The target is an ArsR family transcriptional regulator.

Target sequence: MHEDVEEKIVCLLEEILKWIRFQGWRNVKDVLIDVLTDDLSKLIYHYSDGRSSREIAQKVSVSHVTVLRYWRKWAKVGIVEPIRVGGGTRYRKMFELEDFGIEVPEMEKEAEA

Starting nanobody, numbered sequentially along the chain: QVQLQESGGGLVQAGGSLRLSCAASGSISNIYFMGWYRQAPGKQRELVAAINSGGNALYANSVKGRFTISRDNAANTVYLQMNSLKPEDTAVYYCNVRTYDSDGRTVHYWGQGTQVTVSS

In silico complex, binder last:
Amino acid sequence: MHEDVEEKIVCLLEEILKWIRFQGWRNVKDVLIDVLTDDLSKLIYHYSDGRSSREIAQKVSVSHVTVLRYWRKWAKVGIVEPIRVGGGTRYRKMFELEDFGIEVPEMEKEAEA
Amino acid sequence: QVQLQESGGGLVQAGGSLRLSCAASGSISNIYFMGWYRQAPGKQRELVAAINSGGNALYANSVKGRFTISRDNAANTVYLQMNSLKPEDTAVYYCNVRTYDSDGRTVHYWGQGTQVTVSS
């Protein structure tokens, strides 16, 4: 009982601190632009919505190790959060790029010839 | 599955006030984000204000000090109080609600939009 309340309080405080740390729209946008420097990073970030690294890798045609590398970098910066799924750990984006006026790149499709 | 009912839009003179409401129903126990977007003709949709499950609010700079977002957790309803309205606030306003499904995936729900028109 005491531990459950403490865990909930810690989770809420972490969420609040993440929002306070960025201090509004401009700070979040600046961090996202500084870290997501190319179309690939933006696409991987966009699809990091609870999907596994392998699902994302397949969707954007990269190795799942590449996705894990981006996740590790982004966790240090504080723009993704860990989640537990089926005993494994995934990372989920904390921000929607569209919220900050950052355009999500189009993936090229073979059918557009 | 979340259903959204928006209300409160309309026509108002510059300097006036409106209050938008968005009531969420259905599978609502896992809502972590409620917010308002707006889109004016010829412009990109932009986030106006958001409130998290802990009650912390975030505002676009263009509305800070004039708009207030609030949440009634018992009614699962989010409100946007819009004061000192300007013609540039004219847009369709959309409610956005975000949940996590059983696999931890982010799911977005959108309202149909409500028109806000501010005449000079």
């Amino acid at each position: 009982m005491h531990e459950d309340v403490e865990e909930k309080i810690v989770c809420l405080l972490e969420e609040i601190l993440k929002w306070i740390r960025f201090q509004g729209w401009r700070n979040v946008k600046d961090v996202l632009i500084d870290v997501l420097t190319d179309d690939l990073s933006k696409l991987i970030y966009h699809y990091s919505d609870g999907r596994s690294s392998r699902e994302i890798a397949q969707k954007v045609s990269v190795s799942h190790v590449t996705v894990l590398r981006y996740w590790r970098k982004w966790a240090k910066v504080g723009i993704v959060e860990p989640i537990r799924v089926g005993g494994g750990t995934r990372y989920r984006k904390m921000f929607e790029l569209e919220d900050f006026g950052i355009e999500v790149p189009e993936m090229e499709k073979e059918a557009e010839a | 599955q979340v259903q959204l009912q928006e209300s409160g839009g309309g026509l108002v003179q510059a300097g006036g006030s409106l209050r938008l409401s968005c009531a969420a129903s259905g599978s609502i126990s896992n809502i972590y984000f409620m917010g308002w977007y707006r889109q004016a003709p010829g412009k990109q949709r932009e986030l106006v204000a958001a409130i998290n499950s802990g009650g912390n609010a975030l505002y676009a700079n263009s509305v800070k000090g004039r708009f207030t977002i609030s949440r009634d957790n018992a009614a699962n309803t989010v409100y946007l109080q819009m004061n000192s309205l300007k013609p540039e606030d004219t847009a369709v306003y959309y409610c956005n609600v975000r949940t996590y499904d059983s696999d931890g995936r982010t799911v977005h729900y959108w309202g149909q939009g409500t028109q806000v028109t501010v005449s000079s």

Nothing here has been measured in a lab: every structure and every effect on binding is a computed prediction.

## Design 1: Arg105Pro

Arg105, in the binder's CDR3, lies against the target's Gly50 and Arg51 and forms a salt bridge with Glu55. The predicted effect of Arg105Pro on affinity is strongly detrimental, so the starting sequence remains the template. The variant cannot be placed reliably on the target. Proline removes the charge that pairs with Glu55 and restricts the backbone, and either could be responsible.

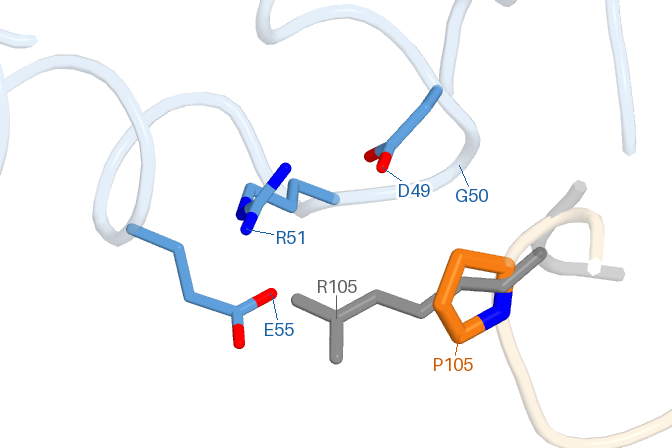
Arg105Pro laid onto the template's pose near Asp49, Gly50, Arg51 and Glu55, with the old side chain gray, the new one orange and target residues blue. Throughout, dashed lines are the polar contacts of just the one model drawn; the text counts only contacts that most of the models share.

## Design 2: Gly54Asp and Tyr59Phe

Both positions are in CDR2, where Gly54 has no consistent target contact and Tyr59 only grazes the target's Trp25. Together, Gly54Asp and Tyr59Phe give a predicted affinity gain, and the pair enters the template. Asp54 still finds no steady partner, Phe59 still grazes Trp25, and the binder's Asn52 and Leu58 lose contact with the target's Trp19. These contacts do not explain the gain, and neither substitution can be credited alone.

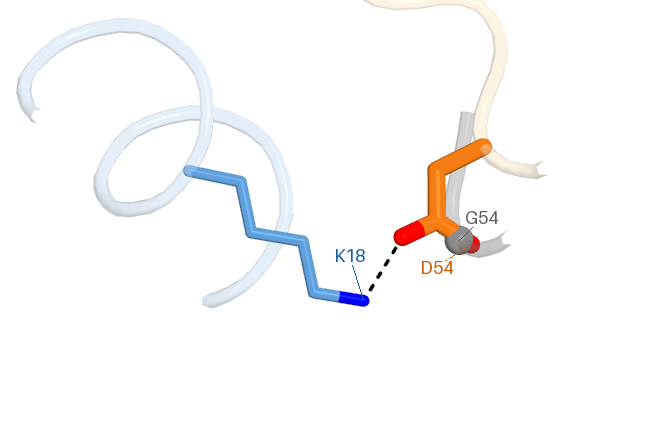
Gly54Asp, shown with the target's Lys18.

## Design 3: Tyr100Trp

Tyr100 of CDR3 rests against Arg92, on a strand of the target. Tyr100Trp is predicted to make the binder much less potent at binding, and Tyr100 stays. Tryptophan still meets Arg92, but the binder's Thr106 no longer does. The larger ring may disturb the way CDR3 settles around that arginine.

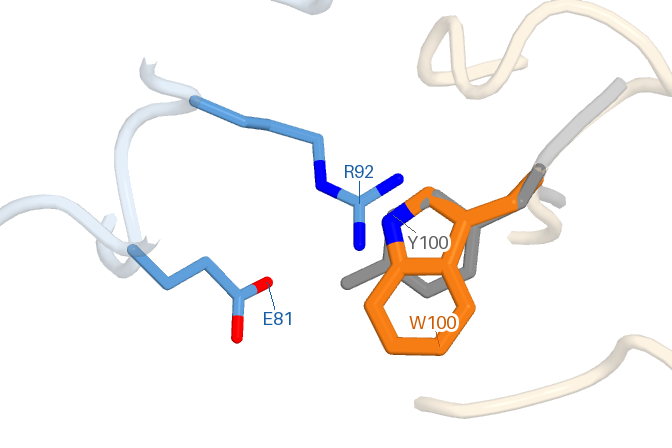
Tyr100Trp beside the target's Glu81 and Arg92.

## Design 4: Asn56Ser

In the template, Asn56 of CDR2 just brushes the target's Lys18. Asn56Ser is likely an improvement in predicted binding and is carried forward. Ser56 sits against the target's Arg21 instead. A shorter side chain may let this edge of the binder fit more comfortably against the target.

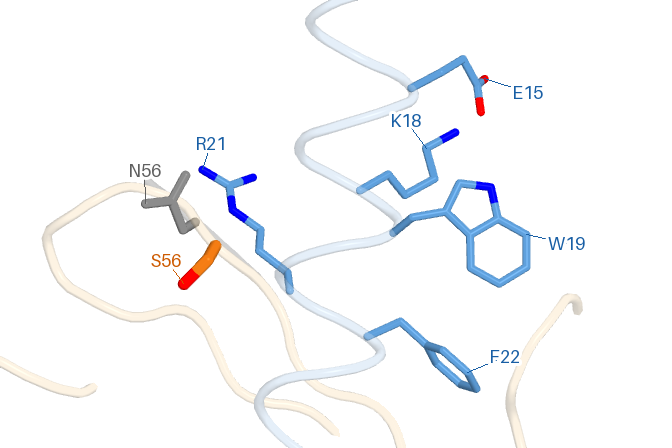
Asn56Ser with the target's Glu15, Lys18, Trp19, Arg21 and Phe22.

## Design 5: Leu58Val

Leu58 of CDR2 makes a hydrophobic contact with Trp25, on a target helix. No effect on affinity is expected from Leu58Val, and the template keeps leucine. Valine preserves the Trp25 contact, while the binder's Asp54 gains a salt bridge with the target's Arg21. Either aliphatic side chain seems adequate here, and the extra ion pair brings no evident net benefit.

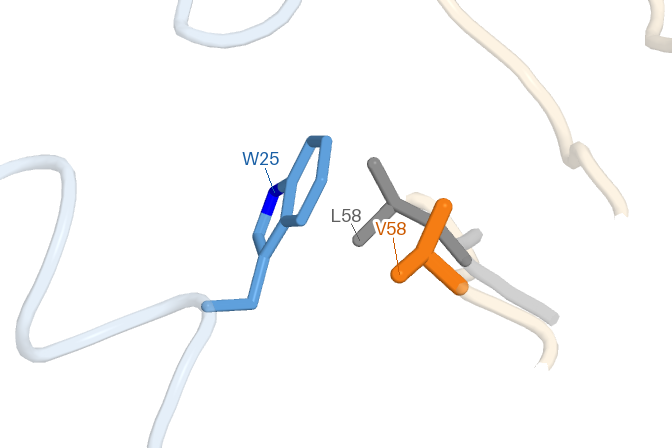
Leu58Val next to the target's Trp25.

## Design 6: Gly104His

Gly104 of CDR3 hydrogen-bonds through its backbone to the target's Arg92. Gly104His leads to a predicted affinity loss and is set aside. Histidine keeps that bond and adds contact with the target's Val85, so lost contacts do not account for the result. A ring close to the backbone may be awkward in this part of the loop.

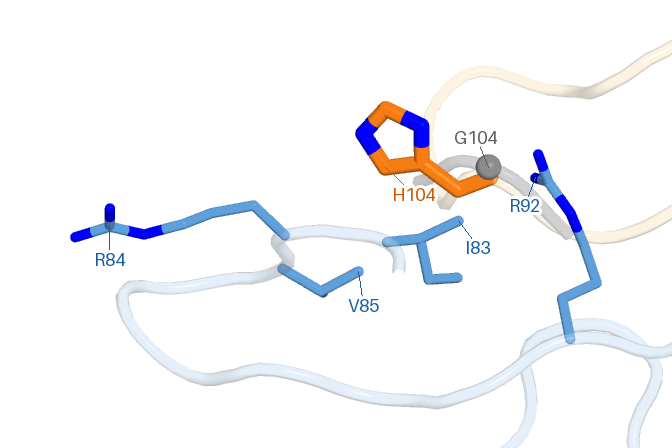
Gly104His with the target's Ile83, Arg84, Val85 and Arg92.

## Design 7: Tyr100Gln and Gly104Asp

Both CDR3 positions engage the target's Arg92, Tyr100 by side-chain contact and Gly104 by its backbone hydrogen bond. Tyr100Gln with Gly104Asp renders the binder far less potent in the prediction, and neither is kept. No dependable binding arrangement emerges. Losing the ring and constraining the glycine position are both plausible causes, which this design cannot separate.

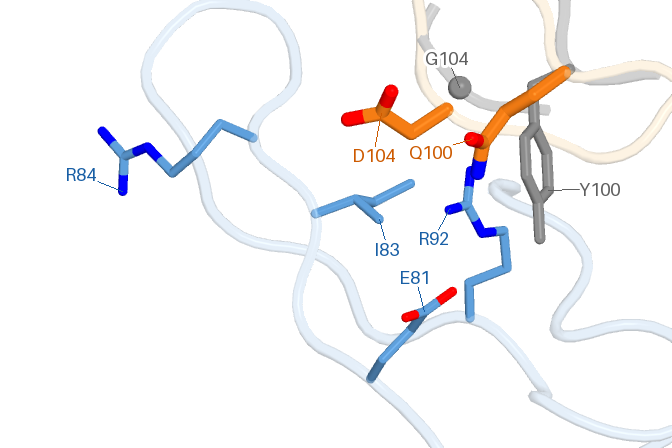
Tyr100Gln and Gly104Asp laid onto the template's pose near the target's Glu81, Ile83, Arg84 and Arg92.

## Design 8: Thr106Asp

Thr106 of CDR3 forms a backbone-to-backbone hydrogen bond with Asp49, in a target loop, and also touches Arg92. Thr106Asp is likely a major setback for predicted binding, so threonine stays. The variant's position on the target is uncertain. A short acidic side chain may be repelled by the target's Asp49 and Glu96, despite the positive charge of Arg92.

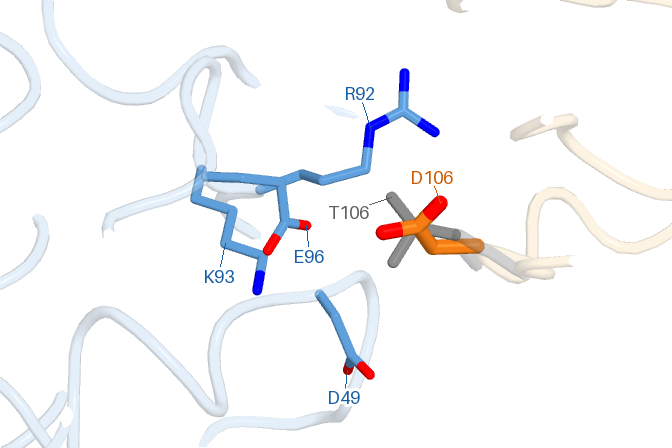
Thr106Asp laid onto the template's pose near the target's Asp49, Arg92, Lys93 and Glu96.

## Design 9: Tyr100Arg

The binder's Tyr100 lies against the target's Arg92. Tyr100Arg has no expected effect on affinity, and the template is unchanged. Arg100 maintains the contact even though it brings two positive charges together. Flat guanidinium groups can stack, and the target's nearby Glu81 may soften the repulsion. Given the tryptophan result, fit seems to matter more than aromatic character.

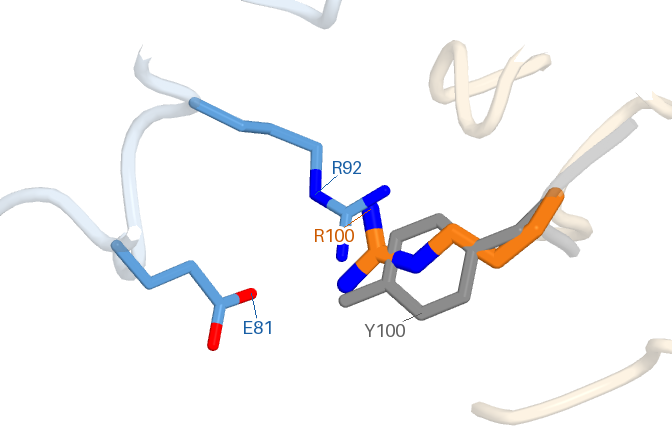
Tyr100Arg beside the target's Glu81 and Arg92.

## Design 10: Ser56Asp

Ser56 of CDR2 touches the target's Arg21. Ser56Asp gives predicted affinity parity, and serine is retained. Aspartate makes no salt bridge with Arg21 and only skims the target's Phe22. The Arg21 contact therefore looks dispensable. Since aspartate is about as large as asparagine, size alone cannot explain serine's earlier advantage either.

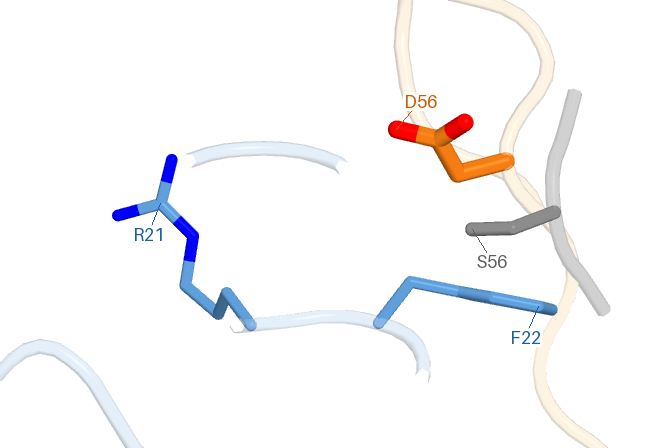
Ser56Asp with the target's Arg21 and Phe22.

## Design 11: Gly104Asn

The binder's Gly104 reaches the target's Arg92 through a backbone hydrogen bond alone. Gly104Asn is predicted to leave the binder less potent and is not adopted. Asparagine preserves that bond and adds one to the backbone of the target's Arg84. As with histidine, the added contact does not pay off, perhaps because a bulky group so near the main chain strains the loop.

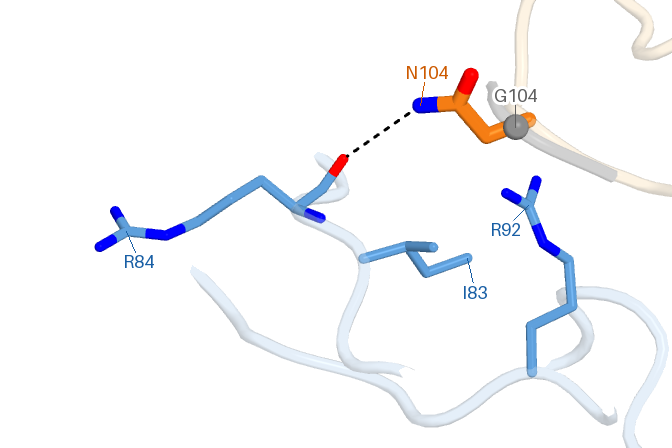
Gly104Asn with the target's Ile83, Arg84 and Arg92.

## Design 12: Tyr100Met and Thr106Val

The binder's Tyr100 and Thr106 both touch the target's Arg92, and Thr106 also makes the backbone bond to Asp49. Tyr100Met with Thr106Val is likely a setback in modelled binding, and both are dropped. Met100 contacts Ile83 and Arg92, while Val106 keeps threonine's contacts and also leans on Asp49.

The binder as a whole shifts, however. Its Tyr32 and Asp103 reach the target's Arg92 and Arg90, respectively, and its Tyr37 trades contact with Glu98 and a hydrogen bond to the Asp99 backbone for side-on contact with Asp99. The binder's Arg45 also loses its salt bridge with Glu98. These framework losses may outweigh the gains, though neither substitution can be singled out.

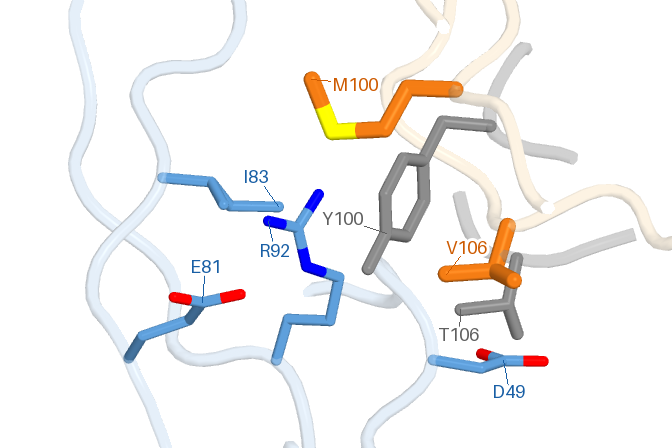
Tyr100Met and Thr106Val with the target's Asp49, Glu81, Ile83 and Arg92.

## Design 13: Phe33Tyr

Phe33 of CDR1 makes only glancing contact with Asp99, in a target helix. The computed effect of Phe33Tyr on affinity is strongly detrimental, so phenylalanine stays. The new hydroxyl hydrogen-bonds to Asp99, but the binder's Tyr37 loses its contact with Glu98 and its bond to the Asp99 backbone. The new bond appears to come at the expense of a more useful framework arrangement.

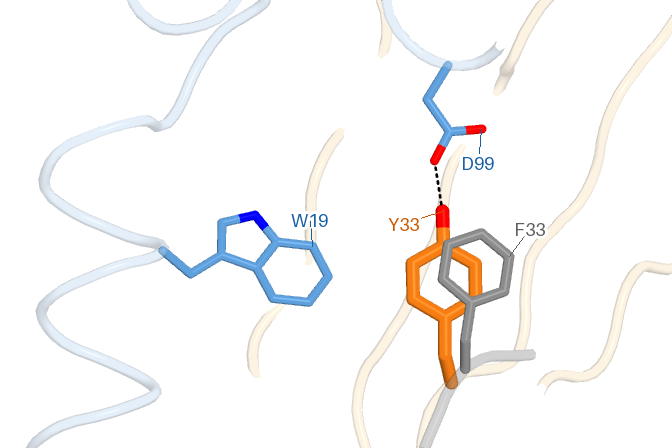
Phe33Tyr with the target's Trp19 and Asp99.

## Design 14: Arg105Tyr and His108Asn

In the template's CDR3, Arg105 touches the target's Asp49 and Arg51 and pairs with Glu55, close to the like charges of Arg51 and Arg90. His108 lies against the target's Glu96 and hydrogen-bonds to it. Arg105Tyr with His108Asn produces a large predicted affinity loss, and neither is carried forward. The prediction settles on no clear complex. The partners of two acidic target residues change at once, so their contributions cannot be told apart here.

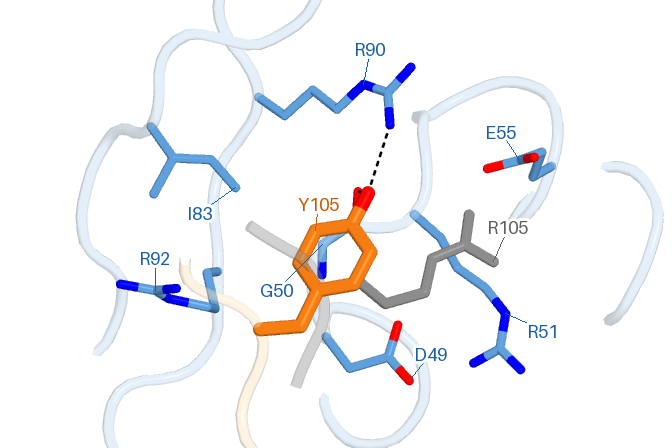
Arg105Tyr with the target's Asp49, Gly50, Arg51, Glu55, Arg90 and Arg92.

## Design 15: Thr106Gly

The binder's Thr106 bonds to the backbone of the target's Asp49 and touches Arg92. Thr106Gly is expected to make the binder much less potent, and the template stands. The variant has no well-defined placement on the target. Glycine could in principle make the same backbone bond, which suggests that a side chain is needed to fill this site or steady the loop.

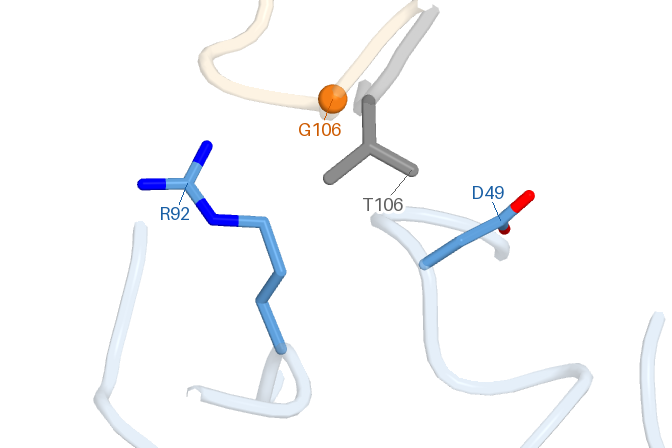
Thr106Gly laid onto the template's pose near the target's Asp49 and Arg92.

## Design 16: Thr106Gln

The template again offers Thr106, with its backbone bond to the target's Asp49 and its contact with Arg92. Thr106Gln is likely a large improvement in predicted binding and joins the template. Glutamine keeps both interactions, lies against Asp49, and hydrogen-bonds to both the backbone and the side chain of the target's Lys93. The binder's framework Gln44 also gains contact with the target's Glu103.

Glutamine probably suits the site because it is long enough to reach Lys93, and its neutral amide can donate and accept hydrogen bonds among mixed charges. Aspartate, valine and glycine all lack that combination.

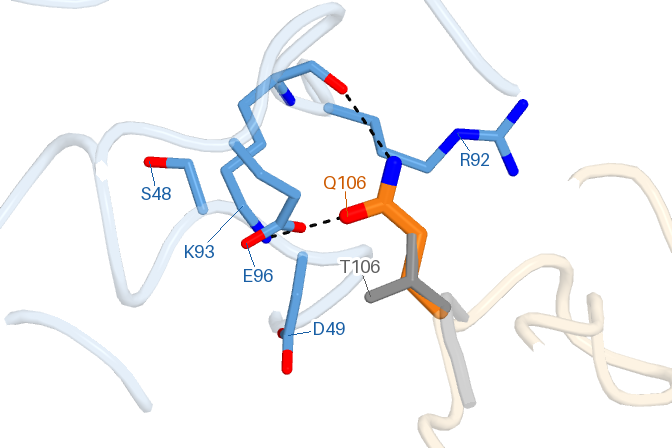
Thr106Gln with the target's Ser48, Asp49, Arg92, Lys93 and Glu96.

## Design 17: Arg105Tyr

The binder's Arg105 still contacts the target's Asp49 and Arg51 and forms the salt bridge with Glu55. On its own, Arg105Tyr has a strongly detrimental predicted effect on affinity, and arginine is kept. Tyrosine lies against Gly50 and Arg51 and hydrogen-bonds to Glu55, and the binder's Tyr100 gains a bond to Glu81.

In the framework, Tyr37 loses its Glu98 contact and its bond to the Asp99 backbone, and Gln44 leaves Glu103. A neutral hydrogen bond seems a poor replacement for the salt bridge, in keeping with the proline result.

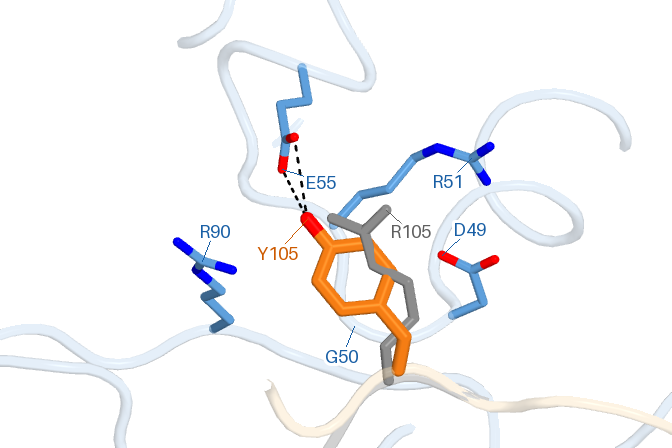
Arg105Tyr with the target's Asp49, Gly50, Arg51, Glu55 and Arg90.

## Design 18: Gly104Gln

The binder's Gly104 contributes its backbone hydrogen bond to the target's Arg92. Gly104Gln comes out at predicted affinity parity, so glycine remains. Glutamine keeps the bond, touches Ile83 and hydrogen-bonds to the Arg84 backbone, while the binder's Gln44 loses contact with Glu103. Glycine is evidently not essential. Glutamine may fare better than histidine or asparagine because its extra methylene holds the bulky end farther from the loop.

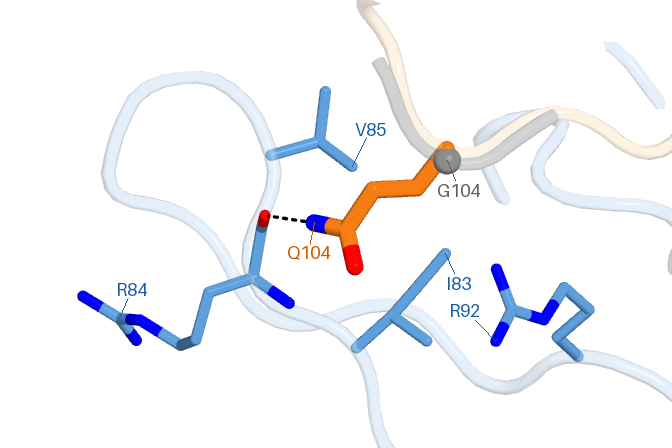
Gly104Gln with the target's Ile83, Arg84, Val85 and Arg92.

## Design 19: Ala57Ile and Gln106Arg

Ala57 of CDR2 has no regular target contact, while Gln106 engages the target's Asp49, Arg92 and Lys93. Ala57Ile with Gln106Arg renders the binder far less potent by prediction, and neither is adopted. Ile57 also stays clear of the target. Arg106 keeps the bonds to the Asp49 and Lys93 backbones and gains a salt bridge with Glu81. However, it loses the bond to the Lys93 side chain and presses its charge against Arg92. That could explain the loss, but an indirect effect of Ile57 cannot be excluded.

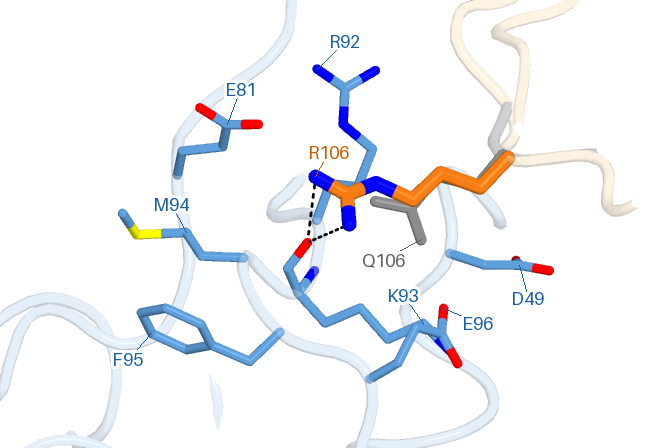
Gln106Arg with the target's Asp49, Glu81, Arg92, Lys93 and Glu96.

## What the target wants

The best design overall is design 16, which carries Gly54Asp, Asn56Ser, Tyr59Phe and Thr106Gln. It has a confidently modelled interface and is predicted to bind far better than the starting nanobody.

Final sequence: QVQLQESGGGLVQAGGSLRLSCAASGSISNIYFMGWYRQAPGKQRELVAAINSDGSALFANSVKGRFTISRDNAANTVYLQMNSLKPEDTAVYYCNVRTYDSDGRQVHYWGQGTQVTVSS

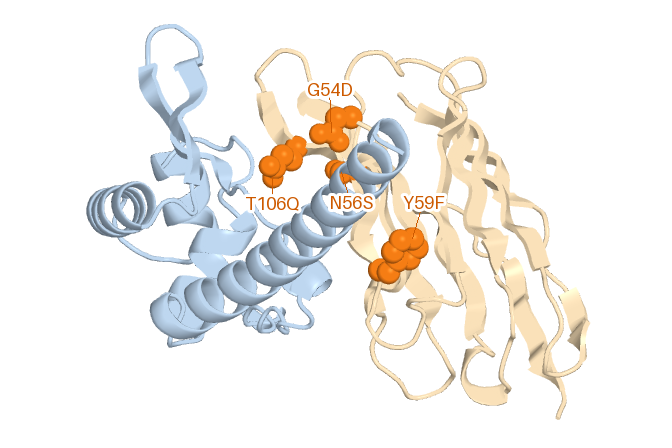
The final complex, with the target pale blue, the binder pale orange and side chains that differ from the start as orange spheres.

The predictions favor a CDR3 fitted closely around the target's Asp49, Glu55, Arg92 and Lys93. They prefer glutamine at binder position 106, a long, neutral hydrogen-bonding partner for Lys93, and arginine at 105 to pair with Glu55. Position 100 takes tyrosine or arginine against Arg92, and position 104 takes glycine or glutamine with its backbone bond to Arg92 intact.

The favored designs also cover the target's acidic stretch. The binder's Arg98 and His108 meet Glu96, its Arg98, Tyr37 and Leu47 meet Asp99, and its Arg45 and Tyr37 meet Glu98, with Gln44 reaching Glu103 in the final design. None of these is substituted alone, but Tyr37's hold on Glu98 and the Asp99 backbone disappears in several designs with weaker predicted binding. CDR2 looks more forgiving, accepting leucine or valine at 58 against the target's Trp25 and serine or aspartate at 56.

The predictions argue against proline or tyrosine at 105, aspartate or glycine at 106, tryptophan at 100, histidine or asparagine at 104, and tyrosine at 33. Arginine at 106 is suspect, though seen only in combination. A new hydrogen bond or salt bridge is no guarantee of a predicted gain on this target, particularly when the framework contacts give way to make it.